Side-chain preferences of a nanobody against a Piscirickettsia phosphate-binding protein

The surface covered by the starting nanobody consisted of a stretch of strands, bearing both hydrophobic and polar side chains, and the loops beside it. It belonged to the phosphate ABC transporter substrate-binding protein of Piscirickettsia, of which the sequence below may represent one domain. All structures and outcomes described here were computed, and none came from an assay.

Target: MKHLKTYALKLAFISFAIAPCSTVWAQSYEVIVNPINQMQPLSKGALQQLFLKQRTIAGYQIKSDGNKHLFNLIPIDNQSSESYQGFYLALMGWGISQVNTYWNNKRFSGSSLIPQGLANTQQVINYVAKHQAAISYIPIEDDSSQIRALQIIQ

Starting nanobody: QVQLVETGGGLVQAGGSLRLSCAASGNISRFGLVGWFRQAPGKQRELVAAINSSGNTQYADSVKGRFTISRDNTKGSVYLQMNSLKPEDTAVYYCAADDGDLENLKFEYWGRGTQVTVSS

Residues were numbered sequentially along each chain, without an antibody numbering scheme. The binder's CDR2 lay against the target loop from Pro35 to Gln40 and against Arg148, while its CDR3 covered strand residues between Ala58 and Leu70. Binder framework residues Phe37 and Leu47 touched target Gly66, and Ile62 and Ser64, respectively. Each trial was built on and compared with the reference, the best design up to that point, initially the starting nanobody. Replacements were always in the binder.

1. In CDR3, phenylalanine 107, which rested against target Ile62, was changed to leucine. The variant was a poorer predicted binder and could not be placed reliably on the target. Leucine is also hydrophobic, so the size or flat face of the ring probably mattered.

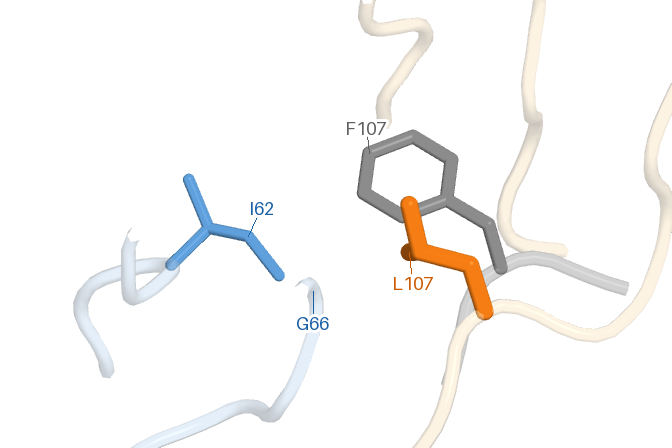
Phenylalanine 107 to leucine near target Ile62 and Gly66, with the old side chain gray, the new one orange and target residues blue. Here and below, any dashes link polar atoms that lie close in one sampled model; a bond that most other predictions lack is treated as absent in the text.

2. Three replacements were combined: serine 53 to threonine in CDR2, and leucine 105 to valine and phenylalanine 107 to lysine in CDR3. Ser53 had hydrogen-bonded to target Gln40, and Phe107 had covered Ile62. Leu105 had touched target Leu70 and paired backbone to backbone with Lys68. This design came out far behind in the prediction, with no dependable binding arrangement. A charge beside Ile62 and a shorter side chain beside Leu70 were both plausible costs.

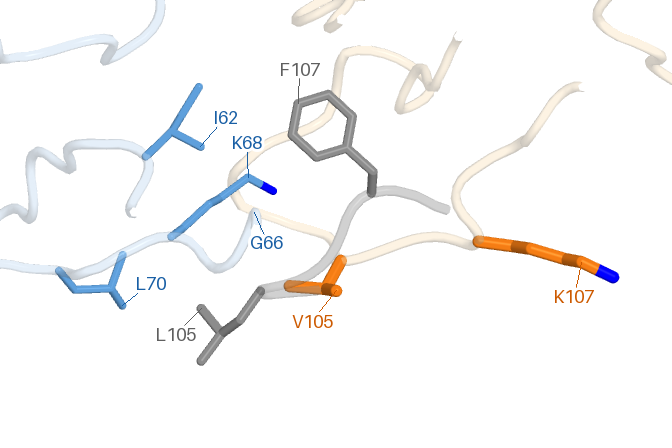
Leucine 105 to valine and phenylalanine 107 to lysine, laid onto the reference pose, with target Ile62, Gly66, Lys68 and Leu70.

3. Glycine 32 to proline in CDR1 accompanied glycine 100 to serine and leucine 105 to methionine in CDR3. Both glycines had grazed target Gln40, Gly100 also skimming Tyr60 and Lys68, while Leu105 had met Lys68 and Leu70. A much poorer predicted binder resulted, its position uncertain. Glycine permits backbone angles that other residues disfavor, so the loops may have been distorted, although no replacement could be singled out.

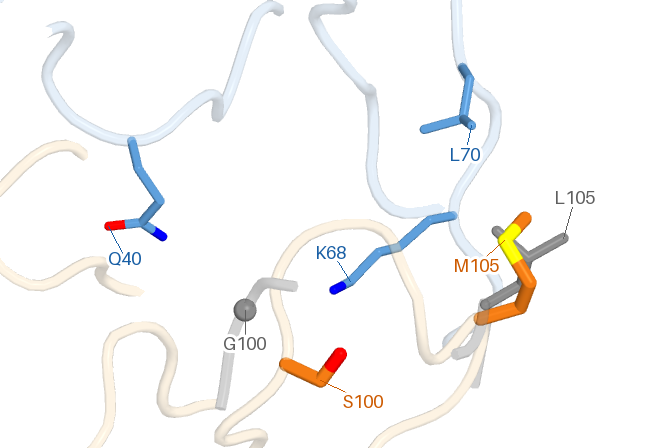
Leucine 105 to methionine and glycine 100 to serine, with target Gln40, Lys68 and Leu70.

4. Leucine 105 to glutamine was paired with phenylalanine 107 to isoleucine, altering the side chains that faced target Leu70 and Ile62, respectively. The pair fell far behind in the prediction and gave no trustworthy complex. Losing a hydrophobic side chain and an aromatic ring together presumably loosened the fit of CDR3.

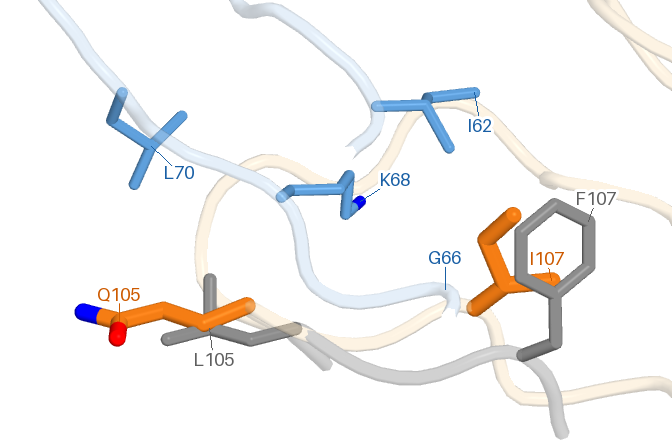
Leucine 105 to glutamine and phenylalanine 107 to isoleucine, with target Ile62, Gly66, Lys68 and Leu70.

5. Threonine 57, a CDR2 residue in marginal contact with target Gln38, was changed to serine. Predicted binding was essentially unchanged, and the reference was retained. Serine made the same faint contact, suggesting that the threonine methyl group contributed little. The hydrogen bond from binder Ser53 to target Gln40 disappeared without evident cost.

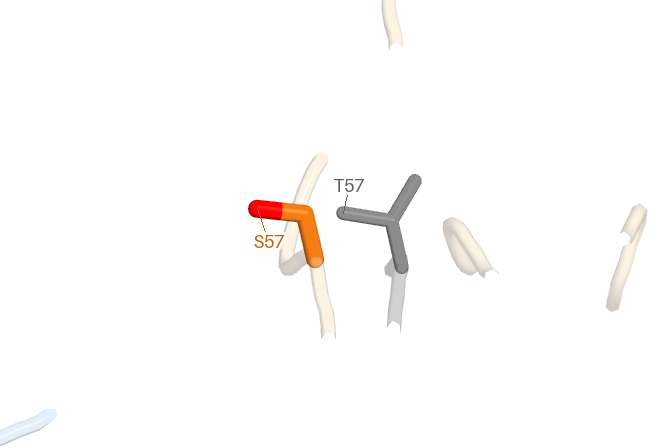
Threonine 57 to serine, with no target residue close enough to be drawn.

6. The replacement of aspartate 98 to glycine concerned the CDR3 residue that formed a salt bridge with target Lys68. It produced a far poorer predicted binder, for which no position could be trusted. Loss of the well-placed carboxylate was the likely cause, although glycine could also have slackened the loop.

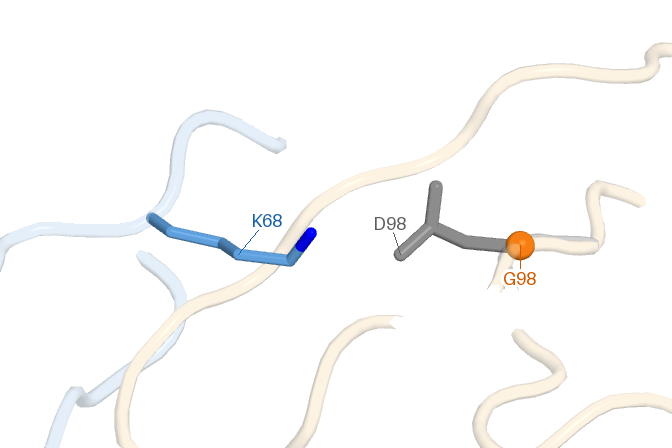
Aspartate 98 to glycine, laid onto the reference pose, with target Lys68.

7. Threonine 57 to asparagine was tested with lysine 106 to histidine. Thr57 had only brushed target Gln38, whereas Lys106, in CDR3, had lain along target Asn67. The prediction put this variant far behind and left its placement unresolved. The modest contacts of the original residues did not explain so large a loss.

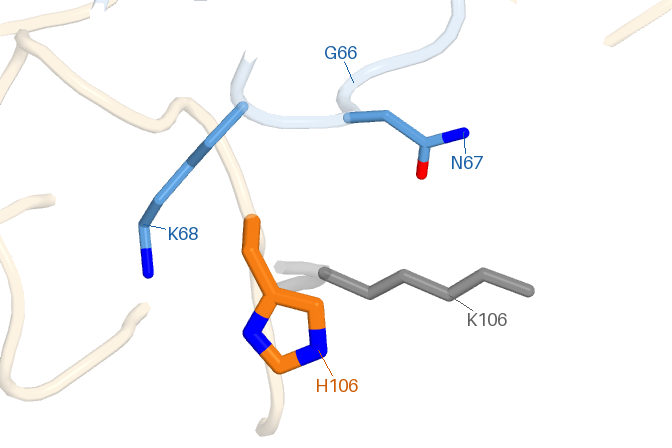
Lysine 106 to histidine, laid onto the reference pose, with target Gly66, Asn67 and Lys68.

8. Consecutive CDR3 residues were replaced: glycine 100 to proline, aspartate 101 to glutamate and leucine 102 to isoleucine. Gly100 had lain at the edge of contact, the Asp101 backbone had hydrogen-bonded to target Lys68, and Leu102 had nestled against target Ala58, Tyr60 and Leu70. The design was a much poorer predicted binder and lacked a credible pose. Proline and the β-branched isoleucine both restrict the backbone, and either might have reshaped the loop.

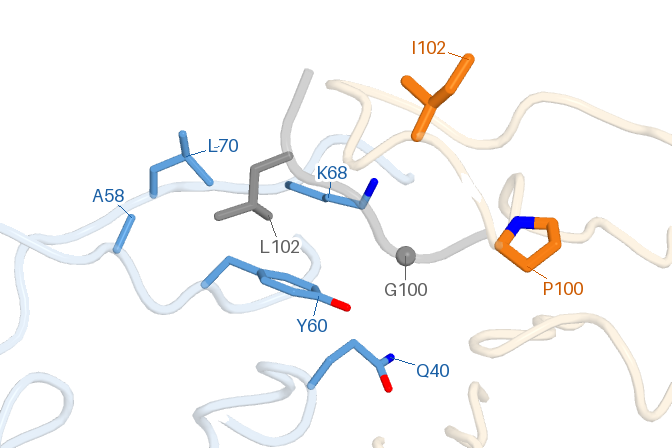
Leucine 102 to isoleucine and glycine 100 to proline, laid onto the reference pose, with target Gln40, Ala58, Tyr60, Lys68 and Leu70.

9. Leucine 105 to glutamine was examined alone, at the position touching target Leu70 and the Lys68 backbone. It came out far behind in the prediction, again without a reliable complex, so this replacement could have accounted for trial 4 by itself. Glutamine can make the same backbone bonds, which suggested that leucine's nonpolar shape helped seat the loop.

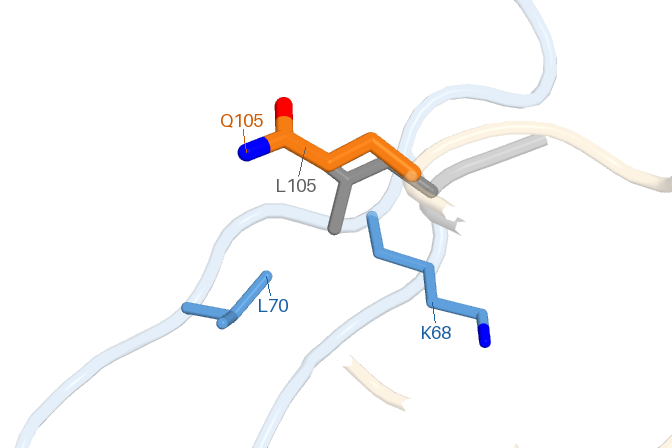
Leucine 105 to glutamine, with target Lys68 and Leu70.

10. Phenylalanine 107 to aspartate altered the residue covering target Ile62. The result was a far poorer predicted binder with no settled orientation. The penalty exceeded that for leucine, probably because aspartate both removed the ring and brought a charge to a hydrophobic surface.

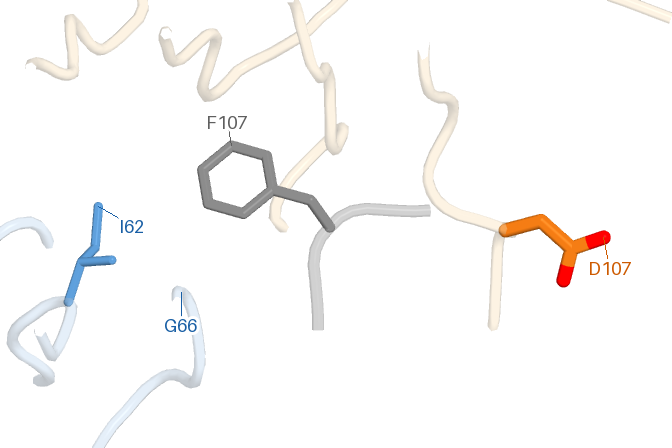
Phenylalanine 107 to aspartate, laid onto the reference pose, with target Ile62 and Gly66.

11. Leucine 102, in the patch formed by target Ala58, Tyr60 and Leu70, was changed to methionine. The variant came out behind in the prediction, and its contacts could not be assigned with confidence. The patch appeared to prefer leucine's particular branching to a flexible chain of similar bulk.

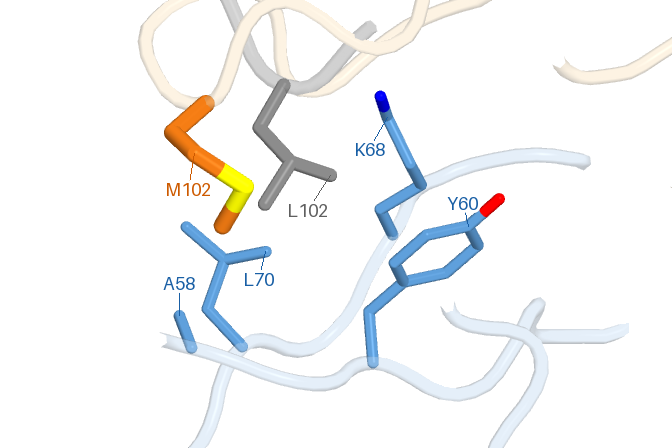
Leucine 102 to methionine, with target Ala58, Tyr60, Lys68 and Leu70.

12. Aspartate 101, which bonded to target Lys68 through its backbone, was changed to serine. This gave a better predicted binder, which became the reference. Ser101 kept the backbone bond, and the backbone of binder Gly100 gained a hydrogen bond to target Tyr60, while the Ser53 bond to target Gln40 was lost. A small neutral residue may have eased repulsion within this acidic loop and let it settle against the target.

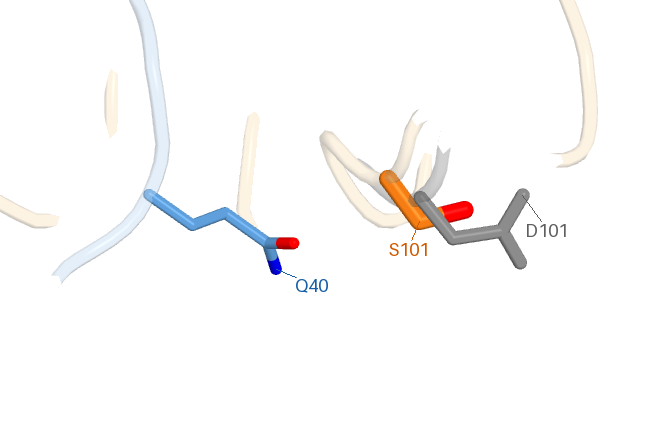
Aspartate 101 to serine, with target Gln40.

13. Aspartate 98 to asparagine, asparagine 104 to histidine and leucine 105 to isoleucine were introduced together. All three CDR3 residues had engaged target Lys68, Asp98 by its salt bridge and the others through their backbones. The combination landed far behind in the prediction. His104 and Ile105 kept the backbone bonds, and Ile105 leaned on target Asn67 and Lys68, but Asn98 offered only a neutral hydrogen bond. Backbone bonds from binder Asp99 to target Gln40 and from Gly100 to Tyr60 also vanished. The missing salt bridge was a likely contributor, though it was not isolated here.

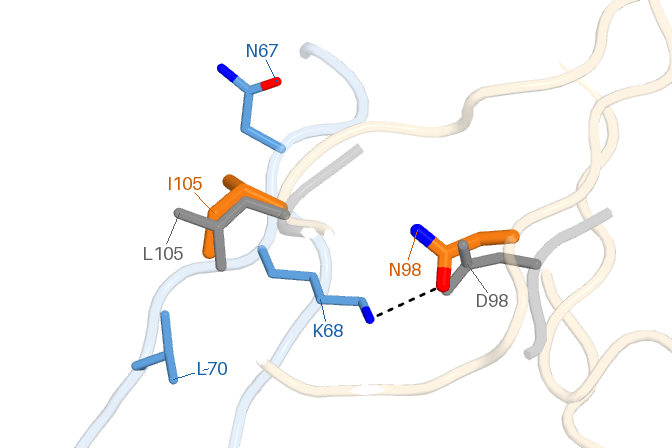
Leucine 105 to isoleucine and aspartate 98 to asparagine, with target Asn67, Lys68 and Leu70.

14. Glycine 100, its backbone now bonded to target Tyr60, was changed to threonine. The variant proved a poorer predicted binder. Thr100 pressed against target Gln40, and the binder's Ser53 regained its bond to that residue, but the backbone bonds to Tyr60 and from Asp99 to Gln40 were lost. Consistent with the serine and proline variants, the loop seemed to have little room for a side chain here.

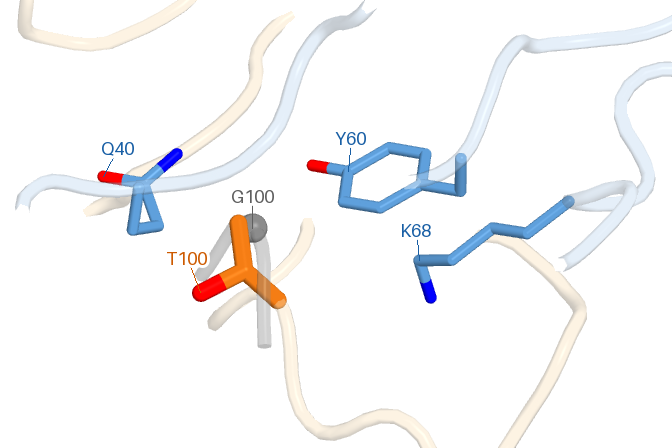
Glycine 100 to threonine, with target Gln40, Tyr60 and Lys68.

15. Asparagine 52 to tyrosine and glutamine 58 to isoleucine in CDR2 joined aspartate 98 to tyrosine. Asn52 had hydrogen-bonded to target Gln38, Gln58 had touched Ile36 and Ile62 and bonded to the latter's backbone, and Asp98 had paired with Lys68. The design came out behind in the prediction and adopted a different pose. Tyr52 met target Gln79 and Pro115, Ile58 met Trp103, Phe108 and Pro115, and Tyr98 met Gln116 and Leu118. Trading polar anchors for more hydrophobic side chains apparently drew the binder to another surface.

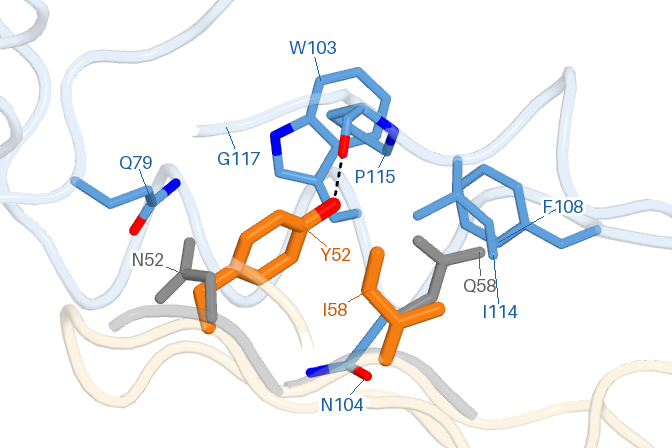
Glutamine 58 to isoleucine and asparagine 52 to tyrosine, with the old binder laid onto the new pose, near target Gln79, Trp103, Asn104, Phe108, Ile114, Pro115 and Gly117.

16. Glycine 32 to alanine and leucine 33 to isoleucine in CDR1 were combined with alanine 50 to valine in CDR2. Gly32 had made no consistent contact, Leu33 had rested on target Ile62, and Ala50 had scarcely reached it. The prediction placed this design ahead, and it became the reference. Ala32 now touched target Gln40, Ile33 touched Gln38 and Ile62, and Val50 reached Ile62. The Ser53 bond to Gln40 returned, while the backbone bonds of binder Asp99 and Gly100 and the Lys106 contact with target Asn67 lapsed. Modest added bulk may have filled gaps, but the credit could not be divided.

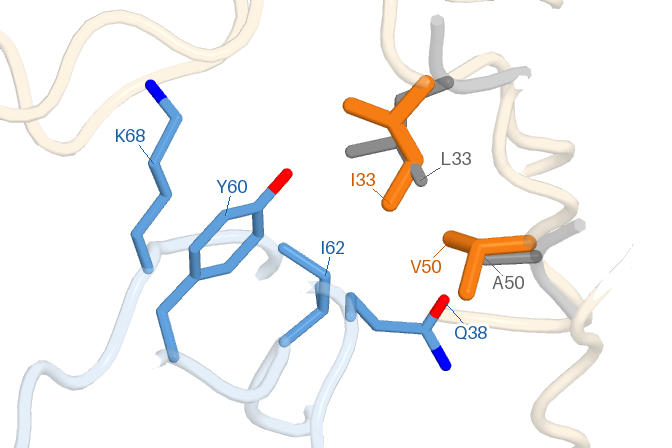
Leucine 33 to isoleucine and alanine 50 to valine, with target Gln38, Tyr60, Ile62 and Lys68.

17. Isoleucine 33 to leucine, a reversion, was made with serine 54 to aspartate in CDR2. Ile33 had contacted target Gln38 and Ile62, and Ser54 had lain just within reach of target Pro41 and Arg148. A better predicted binder emerged and was adopted as the reference. Asp54 formed a salt bridge with Arg148, and Leu33 now lay against target Tyr60. Binder Asn52 bonded to target Gln40 in place of Ser53, the Gly100 bond to Tyr60 returned, and the contacts of Ala32 and Val50 faded. The new charge pair was a plausible source of the gain, although it was not tested separately.

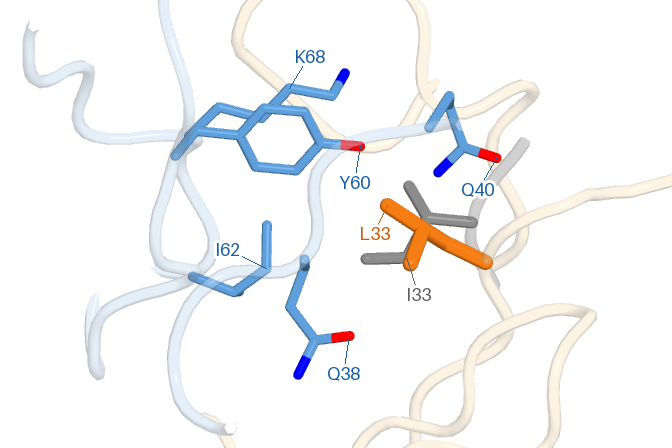
Isoleucine 33 to leucine, with target Gln38, Gln40, Tyr60, Ile62 and Lys68.

18. Aspartate 54 to arginine, aspartate 98 to glutamate and asparagine 104 to isoleucine were applied together. The aspartates had formed salt bridges with target Arg148 and Lys68, respectively, and the Asn104 backbone had bonded to Lys68. This variant finished far behind in the prediction and could not be positioned with confidence. Arg54 would have faced a like charge, and the longer Glu98 may have misplaced its carboxylate, but their effects could not be separated from that of Ile104.

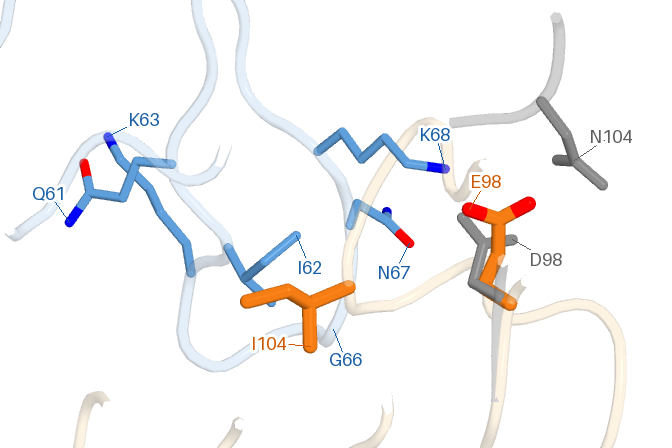
Asparagine 104 to isoleucine and aspartate 98 to glutamate, laid onto the reference pose, with target Gln61, Ile62, Lys63, Gly66, Asn67 and Lys68.

The best design overall came from trial 17. It differed from the start by glycine 32 to alanine, alanine 50 to valine, serine 54 to aspartate and aspartate 101 to serine, and it was a far better predicted binder with a confidently modelled interface.

Final nanobody: QVQLVETGGGLVQAGGSLRLSCAASGNISRFALVGWFRQAPGKQRELVAVINSDGNTQYADSVKGRFTISRDNTKGSVYLQMNSLKPEDTAVYYCAADDGSLENLKFEYWGRGTQVTVSS

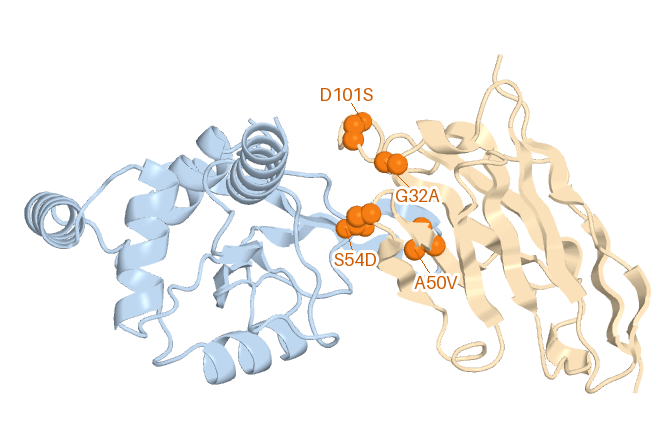
The whole final complex, with the target pale blue, the binder pale orange and the side chains that differ from the start as orange spheres.

The predictions favored a CDR3 organized around target Lys68, with aspartate at binder position 98 for the salt bridge and backbone bonds from positions 101, 104 and 105. They preferred glycine at 100, serine over aspartate at 101, and leucine at 105. The target's hydrophobic residues called for particular shapes: leucine at binder position 102 against Tyr60 and Leu70, and phenylalanine at 107 against Ile62. Binder Leu33, Phe37 and Leu47 completed this side of the interface.

Against the target's loops, the predictions favored a polar CDR2, with Asn52 and Asn56 bonding to target Gln38, Gln58 bonding to the Ile62 backbone, and an aspartate at 54 facing Arg148. Ala32 and Val50 were compatible with this arrangement, though their separate value remained unknown. The changes to avoid, by these predictions, were removing the carboxylate at 98, adding a side chain at 100, placing polar or charged residues at 105 or 107, and assuming that one hydrophobic residue could stand in for another in CDR3.